The target is a DUF3067 family protein from Trebouxiophyceae, possibly a single domain of it: MEKARLRLSRTFETPSISGQELRDLIVEKWGRSYDTRLHKRGQRMYLQIMWKFLEQRSFHLNENEYQAQLDAVAEYLTLWRVGPTVRAAIRSAPPRGPGYTGGGGARAVSIPLDVQVDGARSGEWDSF

The starting design is a 63-residue minibinder: MDYILLPISPSGNYLYPRRPSPREVREIKRRGIRRRYSNPTAYLYRDPRGDIYILIPRRRRRR

In silico complex, binder last:
């Protein structure tokens, strides 16, 4: 399986991912509209699926705000060309989603993104 | 109009959105990039540290 074949395979998959598709993937996999964030740790970017979710009564966003946040996150995932990565990672993830760990802690599902974020490339964030 | 400031790419352990000050709203509307994530328009904003936020209109009541 060569790089050329991998690129051809990724060409048949849409590189973009919408906020709605991202929501659908999360809900199909784990049953709830989980909160998300982009998290930088070291030189690596992650998409994190957080343990709070829209359907819980205490959630901090209404539906329109939740969707707006997802649309923004998805726009960055599309810009970074990691839509296929996120799609595959969610579909292959364990059935256990984000949640509370007992004893007061919580665990996110973290998806590493193949995005090299360094200080010399701060202008790439302005391409919107 | 009320607004909420949502972190998308925080550099720290910031997990929750907050209500911005009126000064912050003015700055973000001035320097941010308009996006159709909401109606009325949202604003995509990158602060000097490189953290990314969106400024979204918020109605007074919960959903």
């Amino acid at each position: 399986m060569e790089k050329a074949r991998l690129r051809l395979s990724r060409t048949f998959e849409t590189p973009s991912i919408s906020g709605q598709e991202l929501r659908d993937l999360i809900v199909e996999k784990w049953g709830r509209s989980y909160d998300t964030r982009l998290h930088k740790r070291g030189q690596r970017m992650y998409l994190q699926i957080m343990w709070k979710f829209l359907e819980q009564r205490s959630f901090h966003l209404n539906e329109n705000e939740y969707q707006a946040q997802l649309d923004a996150v998805a726009e960055y995932l599309t810009l970074w060309r990691v839509g296929p990565t996120v799609r595959a990672a969610i579909r292959s993830a364990p059935p256990r989603g984000p949640g509370y760990t007992g004893g007061g802690g919580a665990r996110a599902v973290s998806i590493p993104l193949d995005v090299q974020v360094d200080g010399a490339r701060s202008g790439e964030w302005d391409s919107f | 109009m009320d607004y909420i400031l949502l972190p998308i790419s925080p550099s720290g352990n910031y997990l929750y959105p907050r209500r911005p000050s009126p000064r912050e709203v003015r700055e973000i509307k001035r320097r941010g990039i308009r996006r159709r994530y909401s109606n009325p328009t949202a604003y995509l904003y990158r602060d000097p540290r490189g953290d990314i936020y969106i400024l979204i209109p918020r109605r007074r009541r919960r959903r």

The target's site includes a strand carrying R37 to K40, a loop bearing H60 and L61, and a helical face that runs from N64 to W80 and mixes acidic and hydrophobic side chains. K52, W125 and F128 also contribute. The binder meets this surface with four strands and their loops.

All structures and binding changes here come from computational prediction, not experiment. Each mutant is built on, and compared with, the best design so far, called the working design. Substitutions always refer to the binder.

## Mutant 1: L15K and R58Q

Is the L15K/R58Q mutant predicted to enhance binding to the target?

Result: No, predicted binding falls sharply.

The binder's loop residue R58 forms a salt bridge with target E65 and a hydrogen bond to the backbone of target H60. Neutral Q58 keeps only a hydrogen bond to E65. In another loop, L15 grazes target R37, while K15 finds no stable partner. Losing the charge pair is a plausible cause, but the two substitutions are not separated.

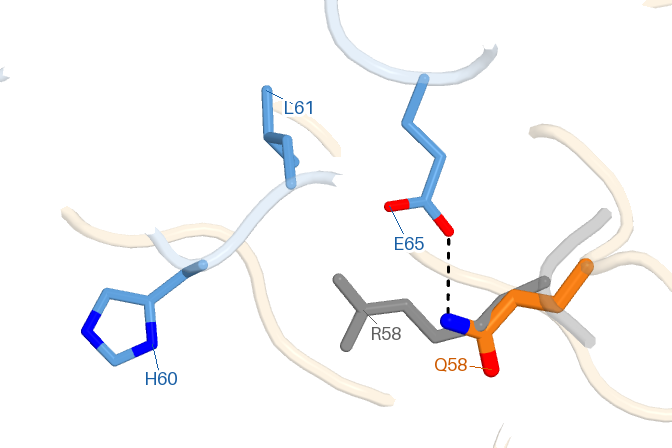
R58Q near target H60, L61 and E65, with the old side chain gray, the new one orange and target residues blue. Here and below, any dashes link polar atoms that lie close in one sampled model; the text follows the consensus of the predictions, so the two can differ.

## Mutant 2: R35K and L44F

Does R35K with L44F represent a predicted improvement?

Result: No, a large regression.

On the binder's second strand, K35 preserves arginine's salt bridge with target E75 but loses its contact with F128. On the third, F44 extends leucine's contact with target Y76 to A72 and E75. Binder Y16 also leaves target K52. Lysine may substitute poorly for arginine, or the ring may crowd the helix.

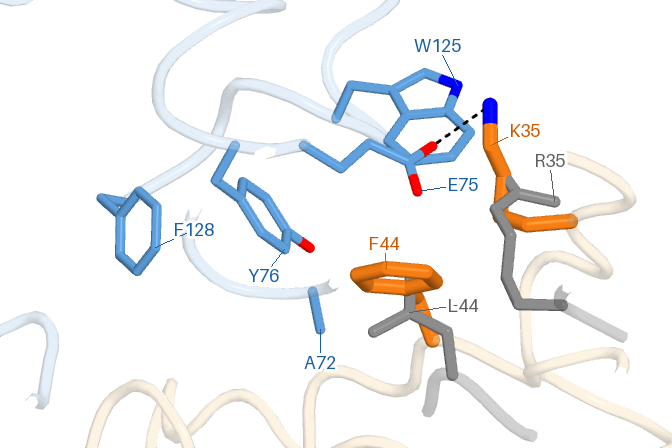
L44F and R35K with target A72, E75, Y76, W125 and F128.

## Mutant 3: L6I

If we introduce L6I, should we expect the binder to improve?

Result: No, expect no meaningful change.

Either isomer at this first-strand position rests against target L61 and Q69, consistent with a conservative swap. Binder I54 loses touch with target A72. The starting sequence remains the working design.

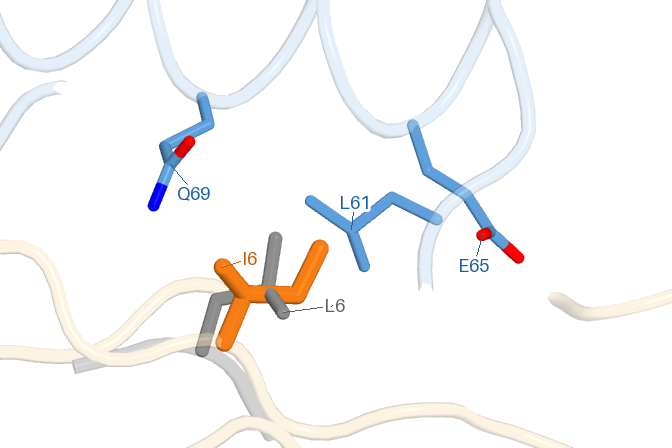
L6I beside target L61, E65 and Q69.

## Mutant 4: L6H and R35L

Are L6H and R35L together predicted to enhance binding?

Result: No, they greatly reduce predicted binding.

The model cannot place this mutant reliably, so its contacts are unknown. Histidine brings polarity to a position that faces target L61, and leucine cannot form a salt bridge with target E75. Either could be responsible.

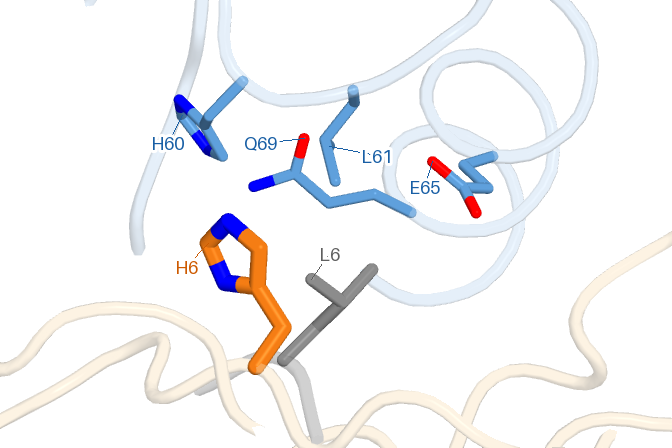
L6H with target H60, L61, E65 and Q69.

## Mutant 5: G12H and Y37F

Does G12H with Y37F represent an improvement in modelled binding?

Result: No, a steep decline.

The binder's Y37, on the second strand, lies across target A68, D71, A72 and E75 and hydrogen-bonds to E75. F37 lacks the hydroxyl and touches only A72. In a binder loop, G12 skims target R37 and H39, whereas H12 contacts H39 and hydrogen-bonds to R41. Those gains may not offset the lost helix contacts, or replacing flexible glycine may itself be costly.

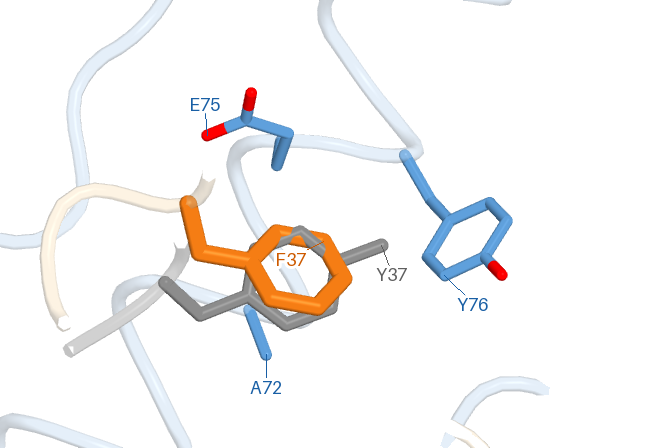
Y37F with target A72, E75 and Y76, the old binder overlaid on the new pose.

## Mutant 6: P10L and Y16E

If we introduce P10L and Y16E, should we expect a better binder?

Result: Yes, an improvement is expected, and this becomes the working design.

P10, on the binder's first strand, hardly reaches the target. L10 contacts target R37 and H39 and makes a backbone hydrogen bond with L38, probably because leucine has the backbone NH that proline lacks. The binder's loop residue Y16 leans on target K52 and H60, while E16 forms a salt bridge with K52 and a hydrogen bond to H60. Either substitution, or both, could supply the gain.

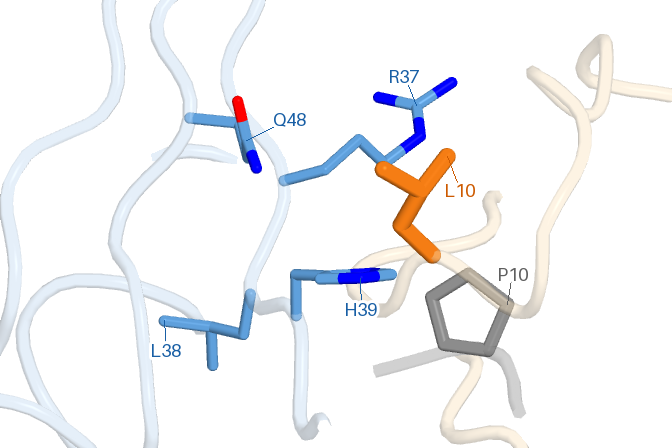
P10L alongside target R37, L38, H39 and Q48.

## Mutant 7: I4Y and R35N

Is the I4Y/R35N mutant predicted to enhance binding?

Result: No, predicted binding is far weaker.

No trustworthy pose emerges. N35 is short and neutral, so it cannot reproduce the salt bridge with target E75. Tyrosine also adds bulk on the first strand, where I4 only brushes target L61 and E65. The blame cannot be divided.

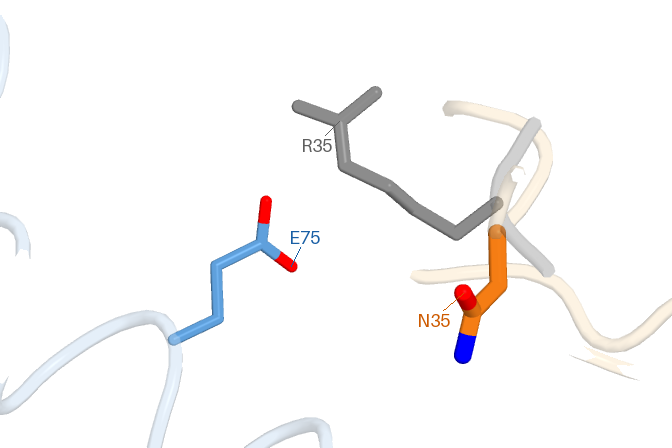
R35N near target E75, the mutant overlaid on the earlier design's pose.

## Mutant 8: S38N

Does S38N represent a predicted improvement?

Result: No, modelled binding is neither better nor worse.

The binder's loop residue S38 touches target Q67 and hydrogen-bonds to D71 through both side chain and backbone. N38 gives up the side-chain bond to D71 but gains one to the backbone of target N64, plus a contact with A68. The trade appears even, and serine stays.

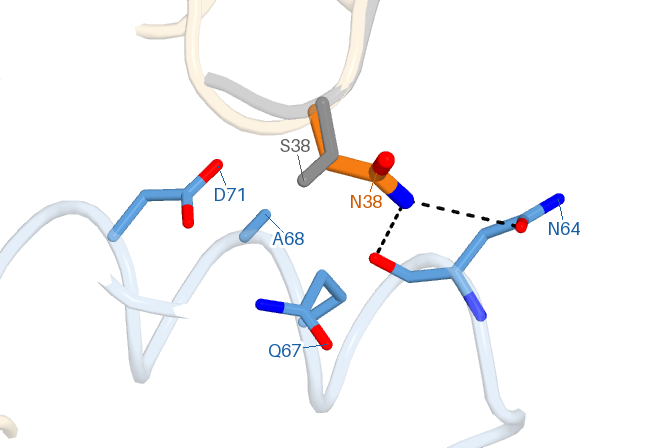
S38N with target N64, Q67, A68 and D71.

## Mutant 9: I52V

If we introduce I52V, should we expect the binder to improve?

Result: No, expect much the same binding.

On the fourth strand, valine keeps isoleucine's contact with target Y76 and also touches W125. Either branched hydrophobic residue seems adequate against these rings, and I52 is retained.

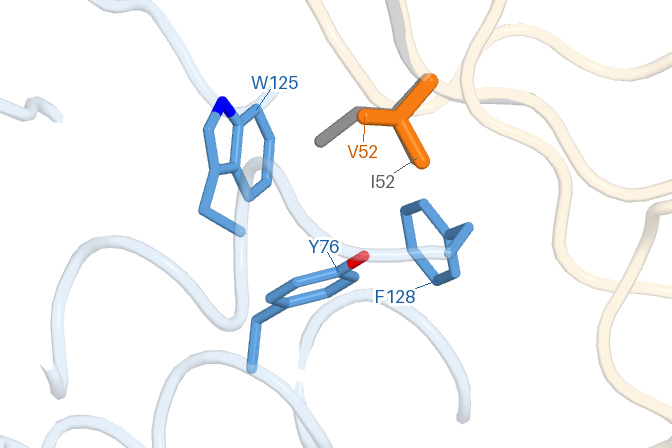
I52V facing target Y76, W125 and F128.

## Mutant 10: L6I

Is L6I predicted to enhance binding now that P10L and Y16E are present?

Result: Yes, it enhances predicted binding and joins the working design.

In this background, binder L6 touches only target L61, and I6 restores the contact with Q69. That may explain why a previously neutral substitution now helps. The gain comes even though binder E16 loses its hydrogen bond to target H60 and binder I54 leaves target A72.

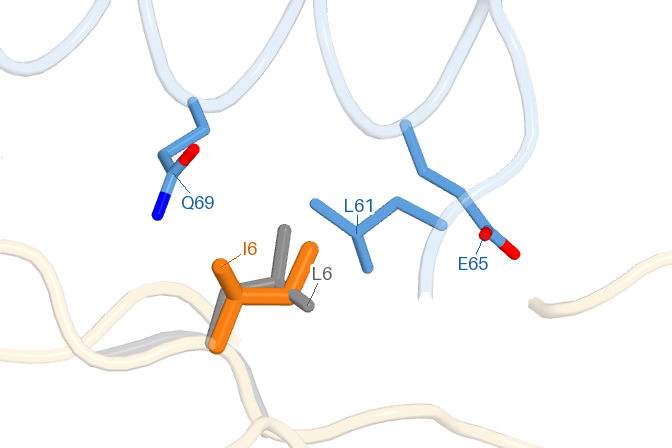
L6I with target L61, E65 and Q69.

## Mutant 11: R35H

Does R35H represent an improvement in predicted binding?

Result: No, a major regression.

Histidine still touches and hydrogen-bonds to target E75, but the salt bridge is gone. Contacts shift elsewhere too, with binder I8 leaving target A72. This is the first substitution at position 35 made alone. Since the lysine mutant also fared badly, albeit alongside L44F, arginine's reach and broad charged group may matter beyond charge alone.

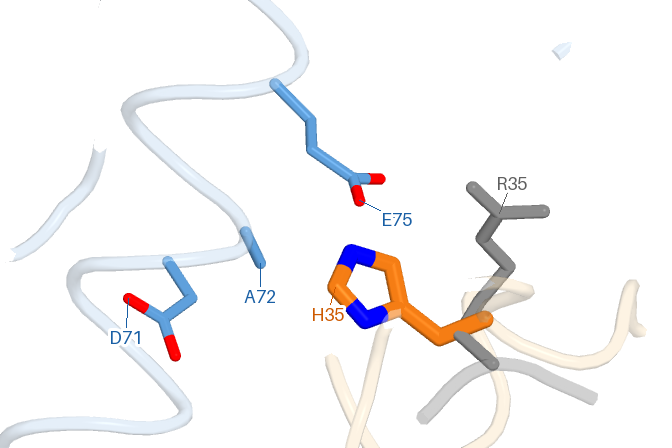
R35H beside target D71, A72 and E75.

## Mutant 12: S9I and P40M

If we introduce S9I and P40M, should we expect a better binder?

Result: Yes, an improvement is expected, and both are carried forward.

S9, on the binder's first strand, scarcely meets target R37 and L38. I9 nestles into a hydrophobic pocket formed by target L38, M45, Y76, W80 and W125. On the third strand, M40 contacts target N64, where P40 only grazed A68. Binder L10 gains a backbone hydrogen bond with target K40 while losing its packing against R37 and H39. Filling the pocket is the likeliest explanation, though neither substitution is tested alone.

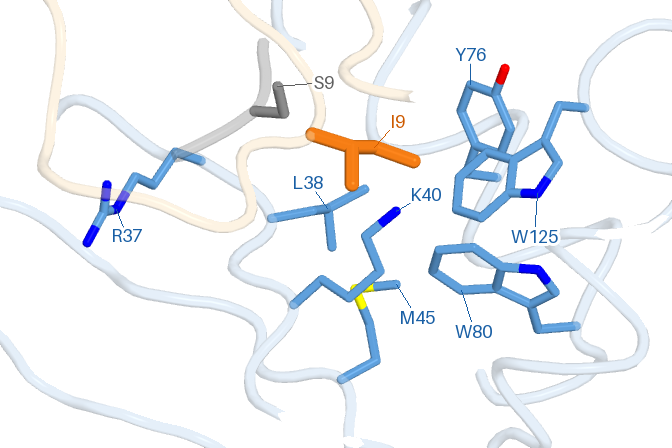
S9I among target R37, L38, K40, M45, Y76, W80 and W125.

## Mutant 13: L10G

Is L10G predicted to enhance binding?

Result: No, predicted binding is essentially unaltered.

Glycine keeps both backbone hydrogen bonds, with target L38 and K40, and adds one to H39. Removing the side chain costs little, which suggests that this position works through its backbone. L10 stays.

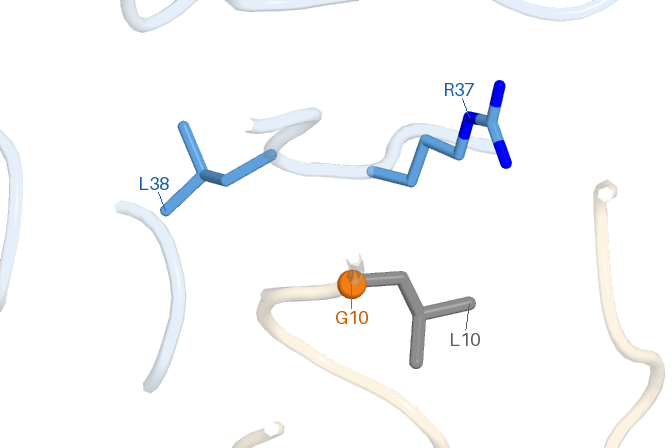
L10G next to target R37 and L38.

## Mutant 14: L10Q

Does L10Q represent a predicted improvement?

Result: No, modelled binding stays about level.

Q10 makes the same backbone bonds as G10, and also touches and hydrogen-bonds to target R37. The added contact brings no clear benefit, again pointing to the backbone. The working design keeps leucine.

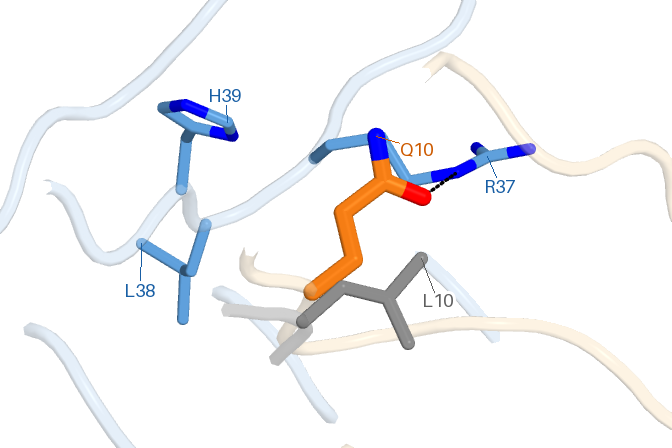
L10Q with target R37, L38 and H39.

## Mutant 15: Y37F and R58H

If we introduce Y37F and R58H, should we expect the binder to improve?

Result: No, expect a decline.

This time F37 keeps all of tyrosine's packing on the target helix and loses only the hydrogen bond to E75. H58 hydrogen-bonds to target E65 but gives up the salt bridge and the bond to the H60 backbone. Both substitutions weaken polar contacts with target glutamates, so either may account for the drop.

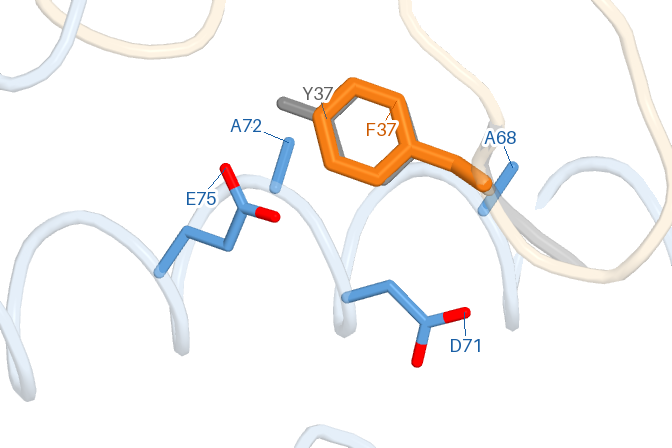
Y37F against target A68, D71, A72 and E75.

## Mutant 16: I56P

Is I56P predicted to enhance binding?

Result: No, predicted binding hardly changes, and it is not adopted.

On the fourth strand, I56 rests against target E65, while P56 makes no lasting contact. Elsewhere, binder S38 and N39 gain hydrogen bonds to target D71 and N64, while binder Y37 loses its bond to target E75 and binder I9 leaves target W125. These shifts may cancel out.

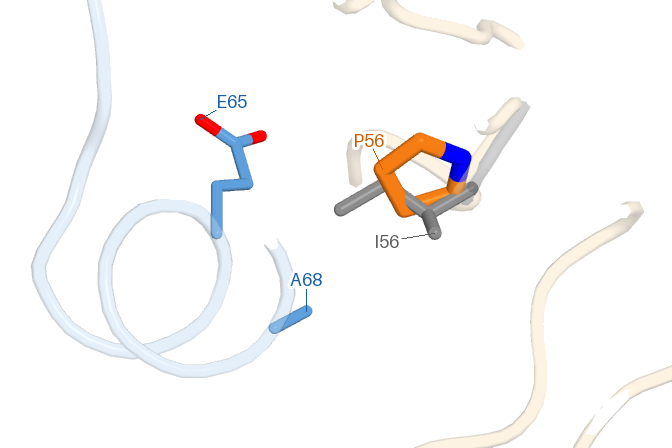
I56P near target E65 and A68.

## What this target wants

The best design is mutant 12, which carries L6I, S9I, P10L, Y16E and P40M: MDYILIPIILSGNYLEPRRPSPREVREIKRRGIRRRYSNMTAYLYRDPRGDIYILIPRRRRRR

Its interface is modelled with confidence, and its predicted binding is far better than that of the starting design.

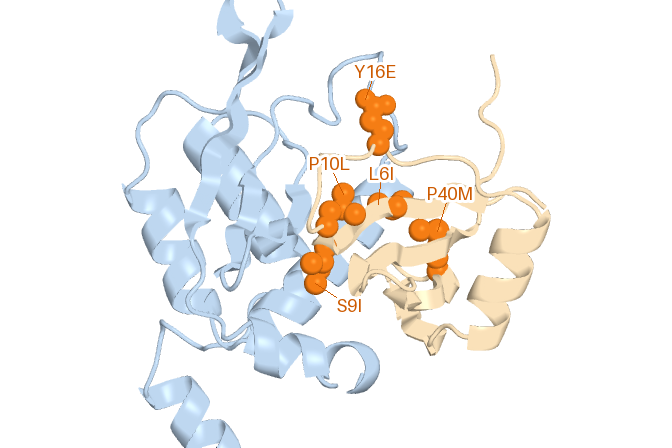
The final complex, with the target pale blue, the binder pale orange and the substituted side chains as orange spheres.

The predictions favor a binder whose first strand pairs with the target's L38 and K40 and presents branched hydrophobic side chains. Binder I6 meets target L61 and Q69, I8 lies along the helix, and I9 fills the pocket lined by Y76, W80 and W125. Position 10 appears to need a free backbone NH, with leucine, glycine and glutamine serving about equally.

Around this core, the predictions favor complementary charges: binder R35 against target E75, R58 against E65, and E16 against K52. Binder Y37 covers the helix and also bonds to E75. Positions 38, 52 and 56 tolerate the substitutions tried.

Above all, avoid replacing R35, since every mutant that does so is predicted to bind far worse. Replacing R58 or Y37 also looks risky, although those substitutions appear only in pairs. Extra contacts alone do not ensure a predicted gain, and a substitution that is neutral in one background can help in another.